Side-chain changes in a nanobody against a dual specificity phosphatase

The target was the catalytic domain of a dual specificity phosphatase from Bacillota.

Target sequence: MREIFKNLFCGNDHDYLNLEKEHIPGREVDQPTNGWAVLHACKESHHRQFVGYTGRGCPKDSPEYLWSERGNRLALNIVDAPKPDFFDKRMIDKALDFIEKKLSEGCKVLVHCNQGESRSASICLLYLIKNGIIKGETLEDCEAEFLKVYPEYNPGAGMRGFVREHWRNYCHV

Starting nanobody, numbered sequentially along the chain: QLQLVESGGGLVQAGGSMRLSCAASRNIGFLEMGWHRQAPGKQRELVAKIAARFPDYADSVKGRFTISRDNTKNTVYLQMNSLKVEDTAVYYCAAEDFRTKEEYWGQGTQVTVSS

Computed backbone of the complex, before any changes:
Amino acid sequence: MREIFKNLFCGNDHDYLNLEKEHIPGREVDQPTNGWAVLHACKESHHRQFVGYTGRGCPKDSPEYLWSERGNRLALNIVDAPKPDFFDKRMIDKALDFIEKKLSEGCKVLVHCNQGESRSASICLLYLIKNGIIKGETLEDCEAEFLKVYPEYNPGAGMRGFVREHWRNYCHV
Amino acid sequence: QLQLVESGGGLVQAGGSMRLSCAASRNIGFLEMGWHRQAPGKQRELVAKIAARFPDYADSVKGRFTISRDNTKNTVYLQMNSLKVEDTAVYYCAAEDFRTKEEYWGQGTQVTVSS
Repeated sequence: MREIFKNLFCGNDHDYLNLEKEHIPGREVDQPTNGWAVLHACKESHHRQFVGYTGRGCPKDSPEYLWSERGNRLALNIVDAPKPDFFDKRMIDKALDFIEKKLSEGCKVLVHCNQGESRSASICLLYLIKNGIIKGETLEDCEAEFLKVYPEYNPGAGMRGFVREHWRNYCHV
Repeated sequence: QLQLVESGGGLVQAGGSMRLSCAASRNIGFLEMGWHRQAPGKQRELVAKIAARFPDYADSVKGRFTISRDNTKNTVYLQMNSLKVEDTAVYYCAAEDFRTKEEYWGQGTQVTVSS
């Protein structure tokens, strides 16, 4: 995993598994421990395990259809889908609010997905844009700055299309 | 190269307030920025620093000084309240780039607190 800004980390599922074994022992209900919070930007297997569904997807009438929060853990119902329309802005906004809240509480925050290239990286990019840490006249300018701290950034077309559609909505003046 | 320019220093009566500004020549988003001070005959010491919106303060100034930043103006501020004669020093703006660990310093601004 990489620290992309003070106390904010981006990575893949292997980075999460190592963090869990080495730094977050114990209390599964109130995880993480030792001052960590975790955002699982992955339906498989984390959102599935949090909600407990066994079919192909979460029932749409579930109150946790978009996300499930357990103390210092947030799991998103997000896949690296091929089109921007498959990404729900409310879910992304919740992710950004969770990062903000946990950093404000003094946590170290890991944002991860399965490969650590698209979903988690794009959420982290949007967080840095929202907080004015990364600025640019174009999305490409912002992405160039992000690549300097997170060279693993390689978003899928759907995730990047979502970012392109919405990134200006997160900018502060 | 990054240039830092301090302003706002001067003379103030004990118990008074003063605001220092540090303007950077380019984007400060990845910078940890802060203020150090050097009183006559003393070593330079950290006063306050800020990364994003997360400030950190020396014990001697907690509750009296507030550091803040404006990323749109590439500027960091130090609001100094309840000033004491012991706060008399040259105040230096400093920055460290989170990405490169390079350090940058301003020329300093004099703050003098009279009793």

All complexes were modeled, and their binding outcomes were predicted rather than measured.

The first mutant, F30W, enlarged a CDR1 residue that lay against the target's F5, I133, I134 and V149. Predicted affinity increased greatly, and the mutant became the reference, the best design so far and the basis for further changes. W30 kept those contacts and added a hydrogen bond to the I133 backbone. Its larger ring and indole NH probably outweighed the loss of binder R53's packing on target E100 and binder N71's hydrogen bond to the target's G132 backbone.

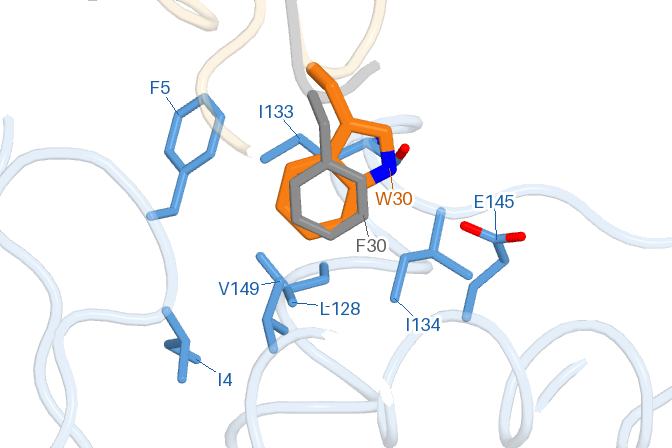
F30W near target F5, I133, I134 and V149, with the old side chain gray, the new one orange and target residues blue. Here and below, any dashes link polar atoms that lie close in one sampled model; the description keeps to bonds found in a majority of the models.

W30L replaced that hydrogen-bonding ring with a branched aliphatic group. It came out far behind the reference in the prediction. No reliable binding arrangement emerged, suggesting that hydrophobicity alone was insufficient here.

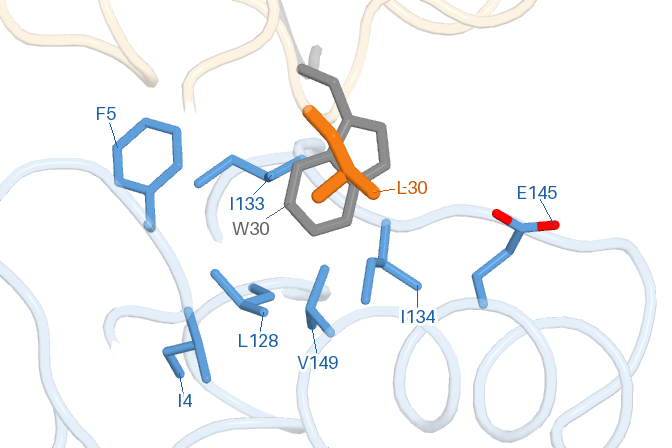
W30L beside target F5, I133, I134 and V149.

W30S put a small polar residue where tryptophan had covered the same hydrophobic patch. Predicted affinity decreased sharply, and the nanobody's placement was uncertain. Serine was presumably too short to cover the patch or reach the target backbone.

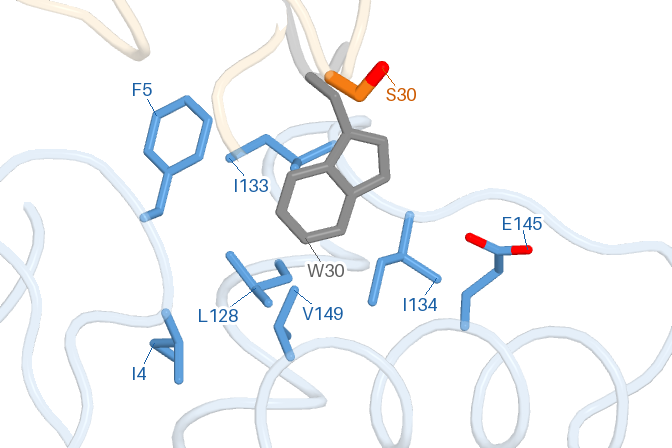
W30S laid onto the reference pose, near target F5, I133 and V149.

In CDR2, R53Y removed an arginine that formed a salt bridge with target E100 and a hydrogen bond with N131. The prediction put this mutant far behind. Its contacts could not be assigned with confidence, but tyrosine lacks the charge and flexibility that probably suited this polar site.

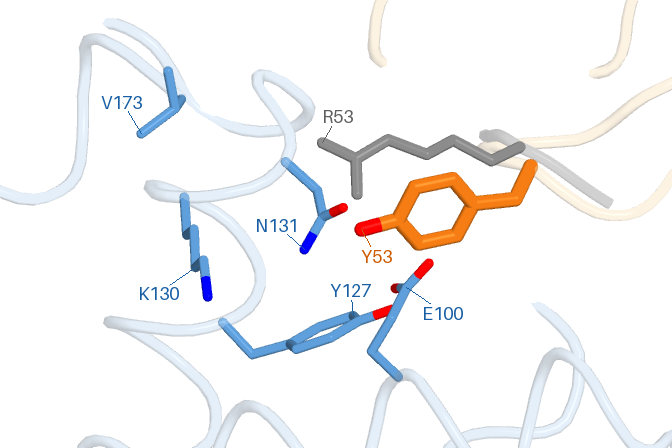
R53Y laid onto the reference pose, near target E100, K130 and N131.

K49W exchanged a CDR2 lysine, close to the like-charged target K6, for a bulky aromatic residue. A large decrease in predicted affinity followed. W49 made no lasting target contact, while binder E32 gained packing on K6 and binder A51 shifted from target F5 to K6. The ring may have disturbed its neighbors without contributing itself.

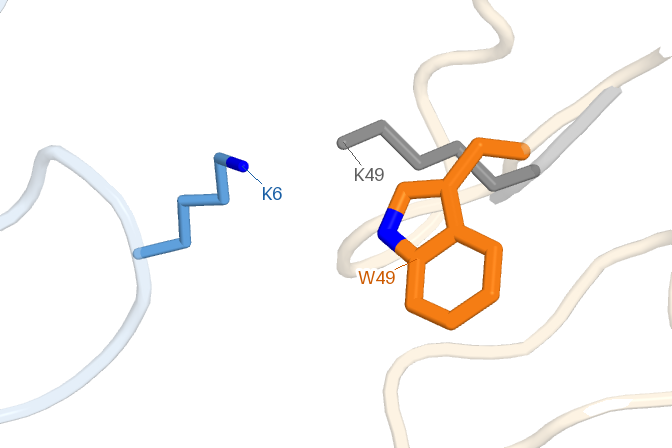
K49W beside target K6.

In CDR3, R99H replaced an arginine that paired with target E145 and rested on V149. The mutant fell far behind in the prediction and had no dependable pose. Histidine, shorter and mostly neutral, probably could not sustain the salt bridge.

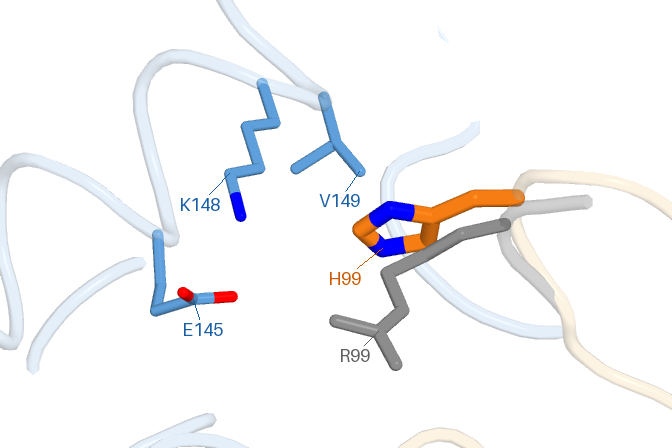
R99H with target E145, K148 and V149.

F54I altered a CDR2 residue that touched the target's helical residues E100, L103 and S104. Predicted affinity increased, and the change joined F30W in the reference. I54 retained L103 and S104, while binder E32 and A52 gained contacts with target K6 and N131, respectively. A more compact hydrophobe may have let the surrounding residues settle closer.

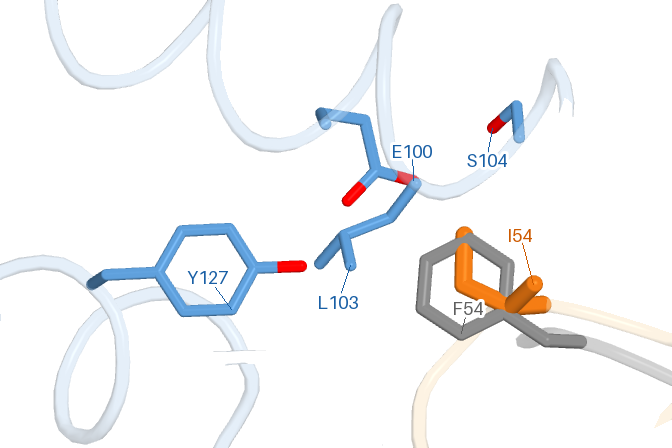
F54I against target E100, L103 and S104.

W30Y offered a different aromatic ring to target F5, I133, I134 and V149, all contacted by the tryptophan. This mutant came out far behind the updated reference in the prediction, without a well-defined complex. Tyrosine's hydroxyl probably could not reproduce the geometry of the indole's bond to the I133 backbone.

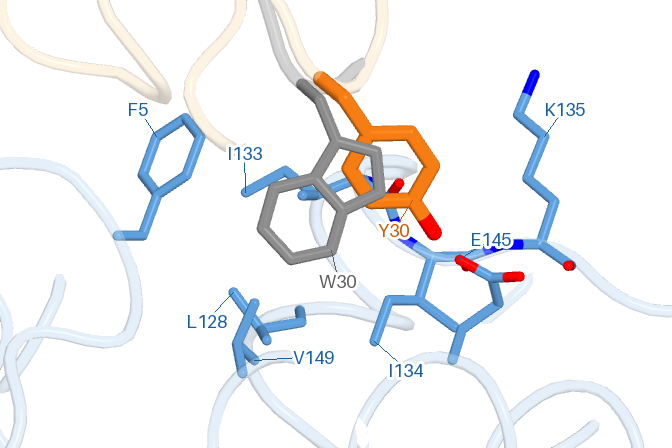
W30Y laid onto the reference pose, near target F5, I133, I134 and V149.

I54W enlarged the side chain resting on target L103 and S104. Predicted affinity decreased greatly. W54 also reached E100, as phenylalanine had, but binder A52 lost its contact with target N131. Both aromatic residues thus trailed isoleucine, consistent with limited room beside the helix.

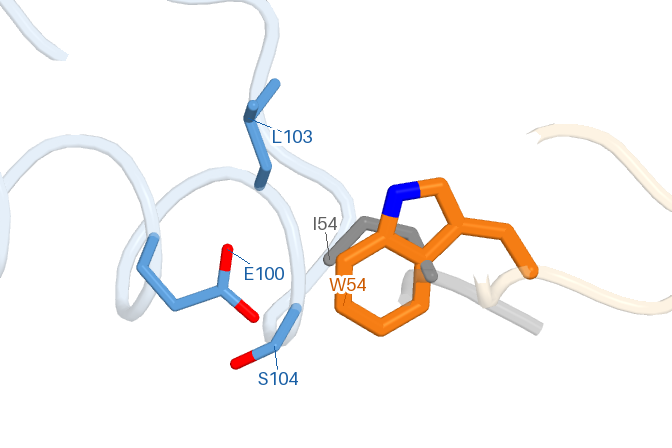
I54W against target E100, L103 and S104.

F98E introduced an acid into CDR3, where phenylalanine lay across target E3, I4, F5 and K6. The prediction placed it far behind, with no trustworthy arrangement of the partners. Loss of the ring's packing was a likely cause, perhaps compounded by repulsion from E3.

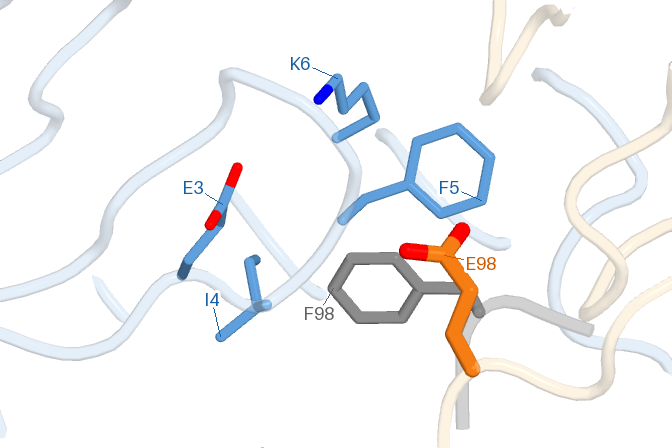
F98E beside target E3, I4, F5 and K6.

F98Y added only a hydroxyl to the ring covering that same stretch. Predicted affinity decreased steeply. The pose was uncertain, so contacts offered no explanation, although burying a polar group may have been costly.

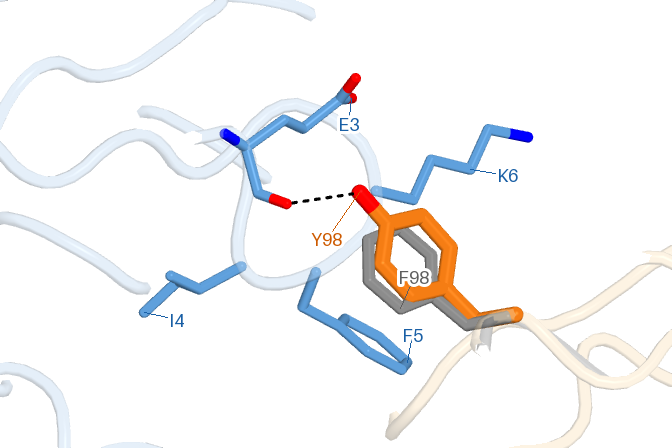
F98Y beside target E3, I4, F5 and K6.

F98L substituted a smaller hydrophobe for the ring spanning target E3 to K6. It came out far behind in the prediction. L98 held F5 and K6 but lost E3 and I4, a loss that packing gained between binder R99 and target V149 apparently did not offset.

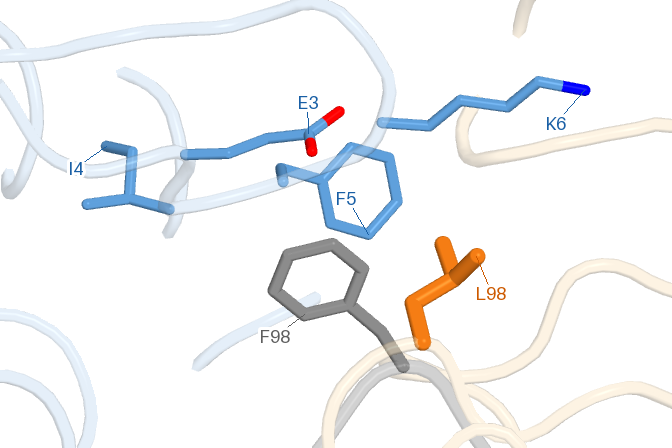
F98L beside target E3, I4, F5 and K6.

A51V enlarged a CDR2 alanine that touched target F5. Predicted affinity decreased. V51 reached both F5 and K6, but binder E32 lost its packing on K6, so the added bulk may have displaced a more useful contact.

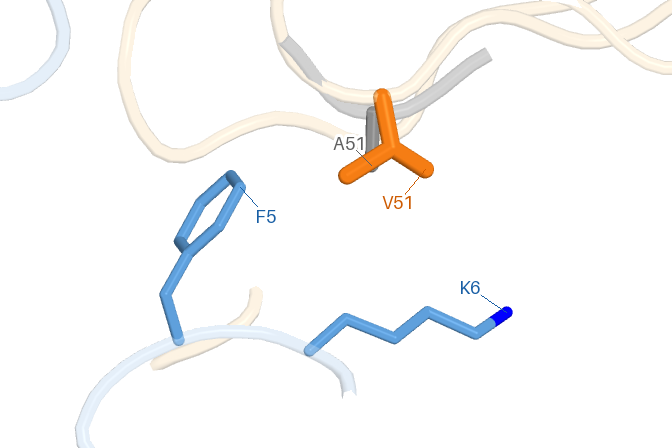
A51V next to target F5 and K6.

F98M placed a flexible hydrophobic chain where phenylalanine met target E3, I4, F5 and K6. The mutant came out behind in the prediction, though by less than the other replacements there. As with leucine, only F5 and K6 remained in contact, and binder R99 gained target V149. The contacts therefore did not explain methionine's milder penalty.

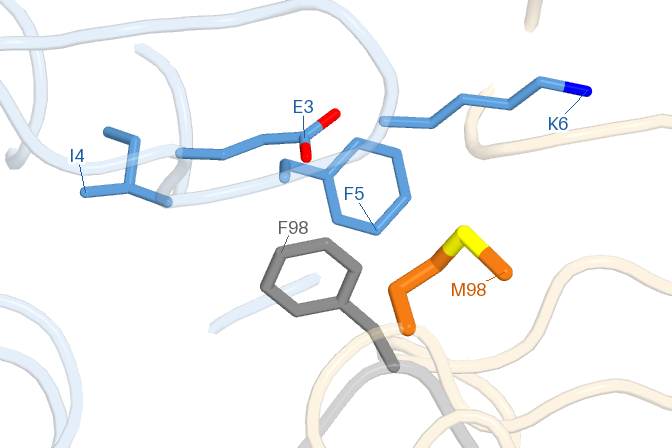
F98M beside target E3, I4, F5 and K6.

K49D reversed the charge of the binder lysine near target K6. The result was a large decrease in predicted affinity. D49 only grazed K6 and formed no salt bridge. Since tryptophan had also fared poorly, lysine may have supported the nanobody's local structure despite the nearby positive charge.

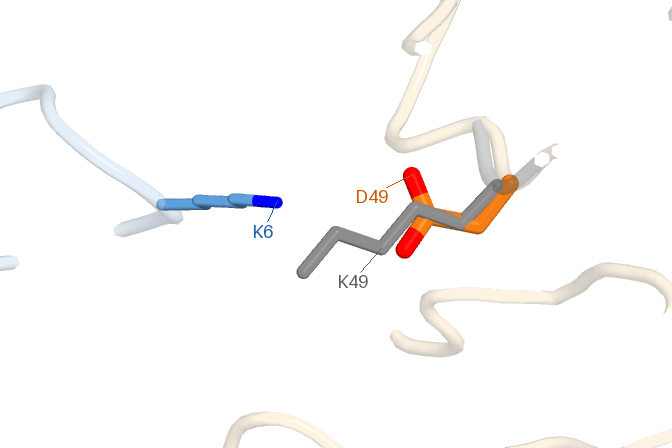
K49D beside target K6.

E103L made a nanobody CDR3 residue hydrophobic at a position with no persistent target contact. Predicted affinity was essentially unchanged, and the reference was retained. The leucine likewise did not engage the target, which probably accounted for the neutral result.

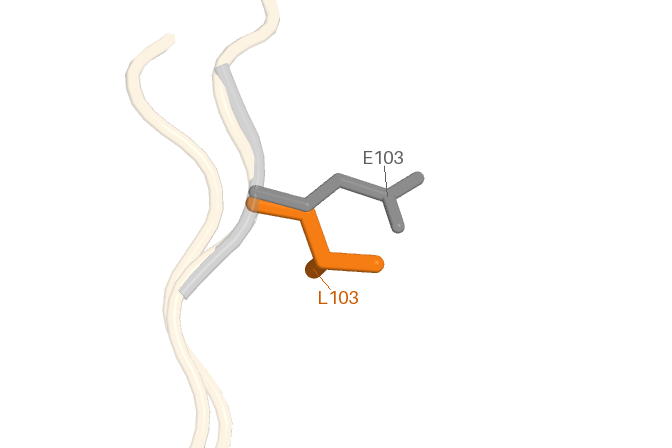
E103L in the nanobody, with no target residue close enough to be drawn.

A52G removed a CDR2 methyl group from a residue that contacted target F5 and N131. The mutant came out ahead in the prediction, and the change was kept. G52 only brushed target F5 and I133, while binder R53 gained packing on N131. Glycine's small size or backbone freedom may have helped seat the adjacent arginine.

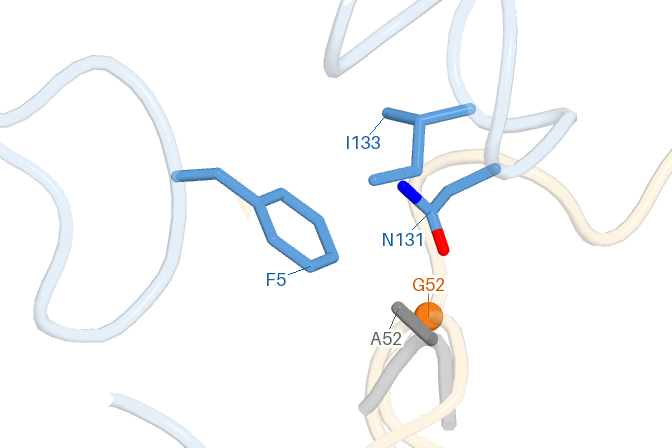
A52G near target F5, N131 and I133.

The best design overall was F30W/A52G/F54I, which had a confidently modeled interface and came out far ahead of the starting nanobody in the prediction.

Final sequence: QLQLVESGGGLVQAGGSMRLSCAASRNIGWLEMGWHRQAPGKQRELVAKIAGRIPDYADSVKGRFTISRDNTKNTVYLQMNSLKVEDTAVYYCAAEDFRTKEEYWGQGTQVTVSS

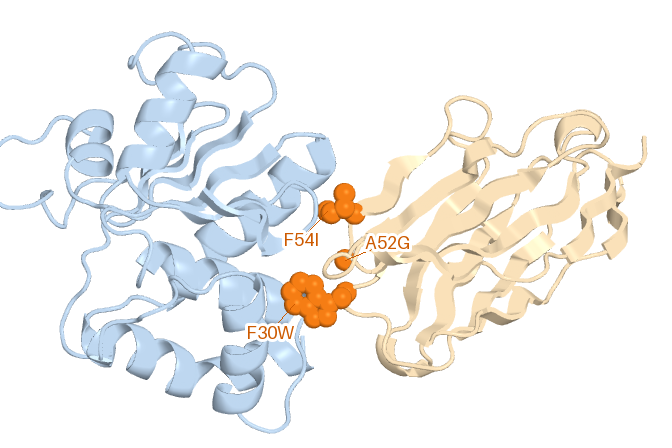
The final complex, with the target pale blue, the binder pale orange and the side chains changed from the start as orange spheres.

Taken together, the predictions favored two specific aromatic anchors on the binder. Tryptophan at position 30 covered target F5, I133, I134 and V149 while bonding to the I133 backbone, and phenylalanine at 98 spanned target E3 to K6. Neither tolerated tyrosine or the smaller residues tried. Arginine was preferred at 99, for a salt bridge with target E145, and at 53, where the final model showed hydrogen bonds to target N131 and the K130 backbone in place of the earlier salt bridge with E100.

Around these residues, the predictions favored a compact CDR2, with alanine at 51, glycine at 52 and isoleucine at 54 against target L103 and S104. They disfavored extra bulk at these positions, even when the larger residue touched more of the target. They also favored keeping binder K49 over tryptophan or aspartate, despite its closeness to target K6, which in the final model had a salt-bridge partner in binder E32.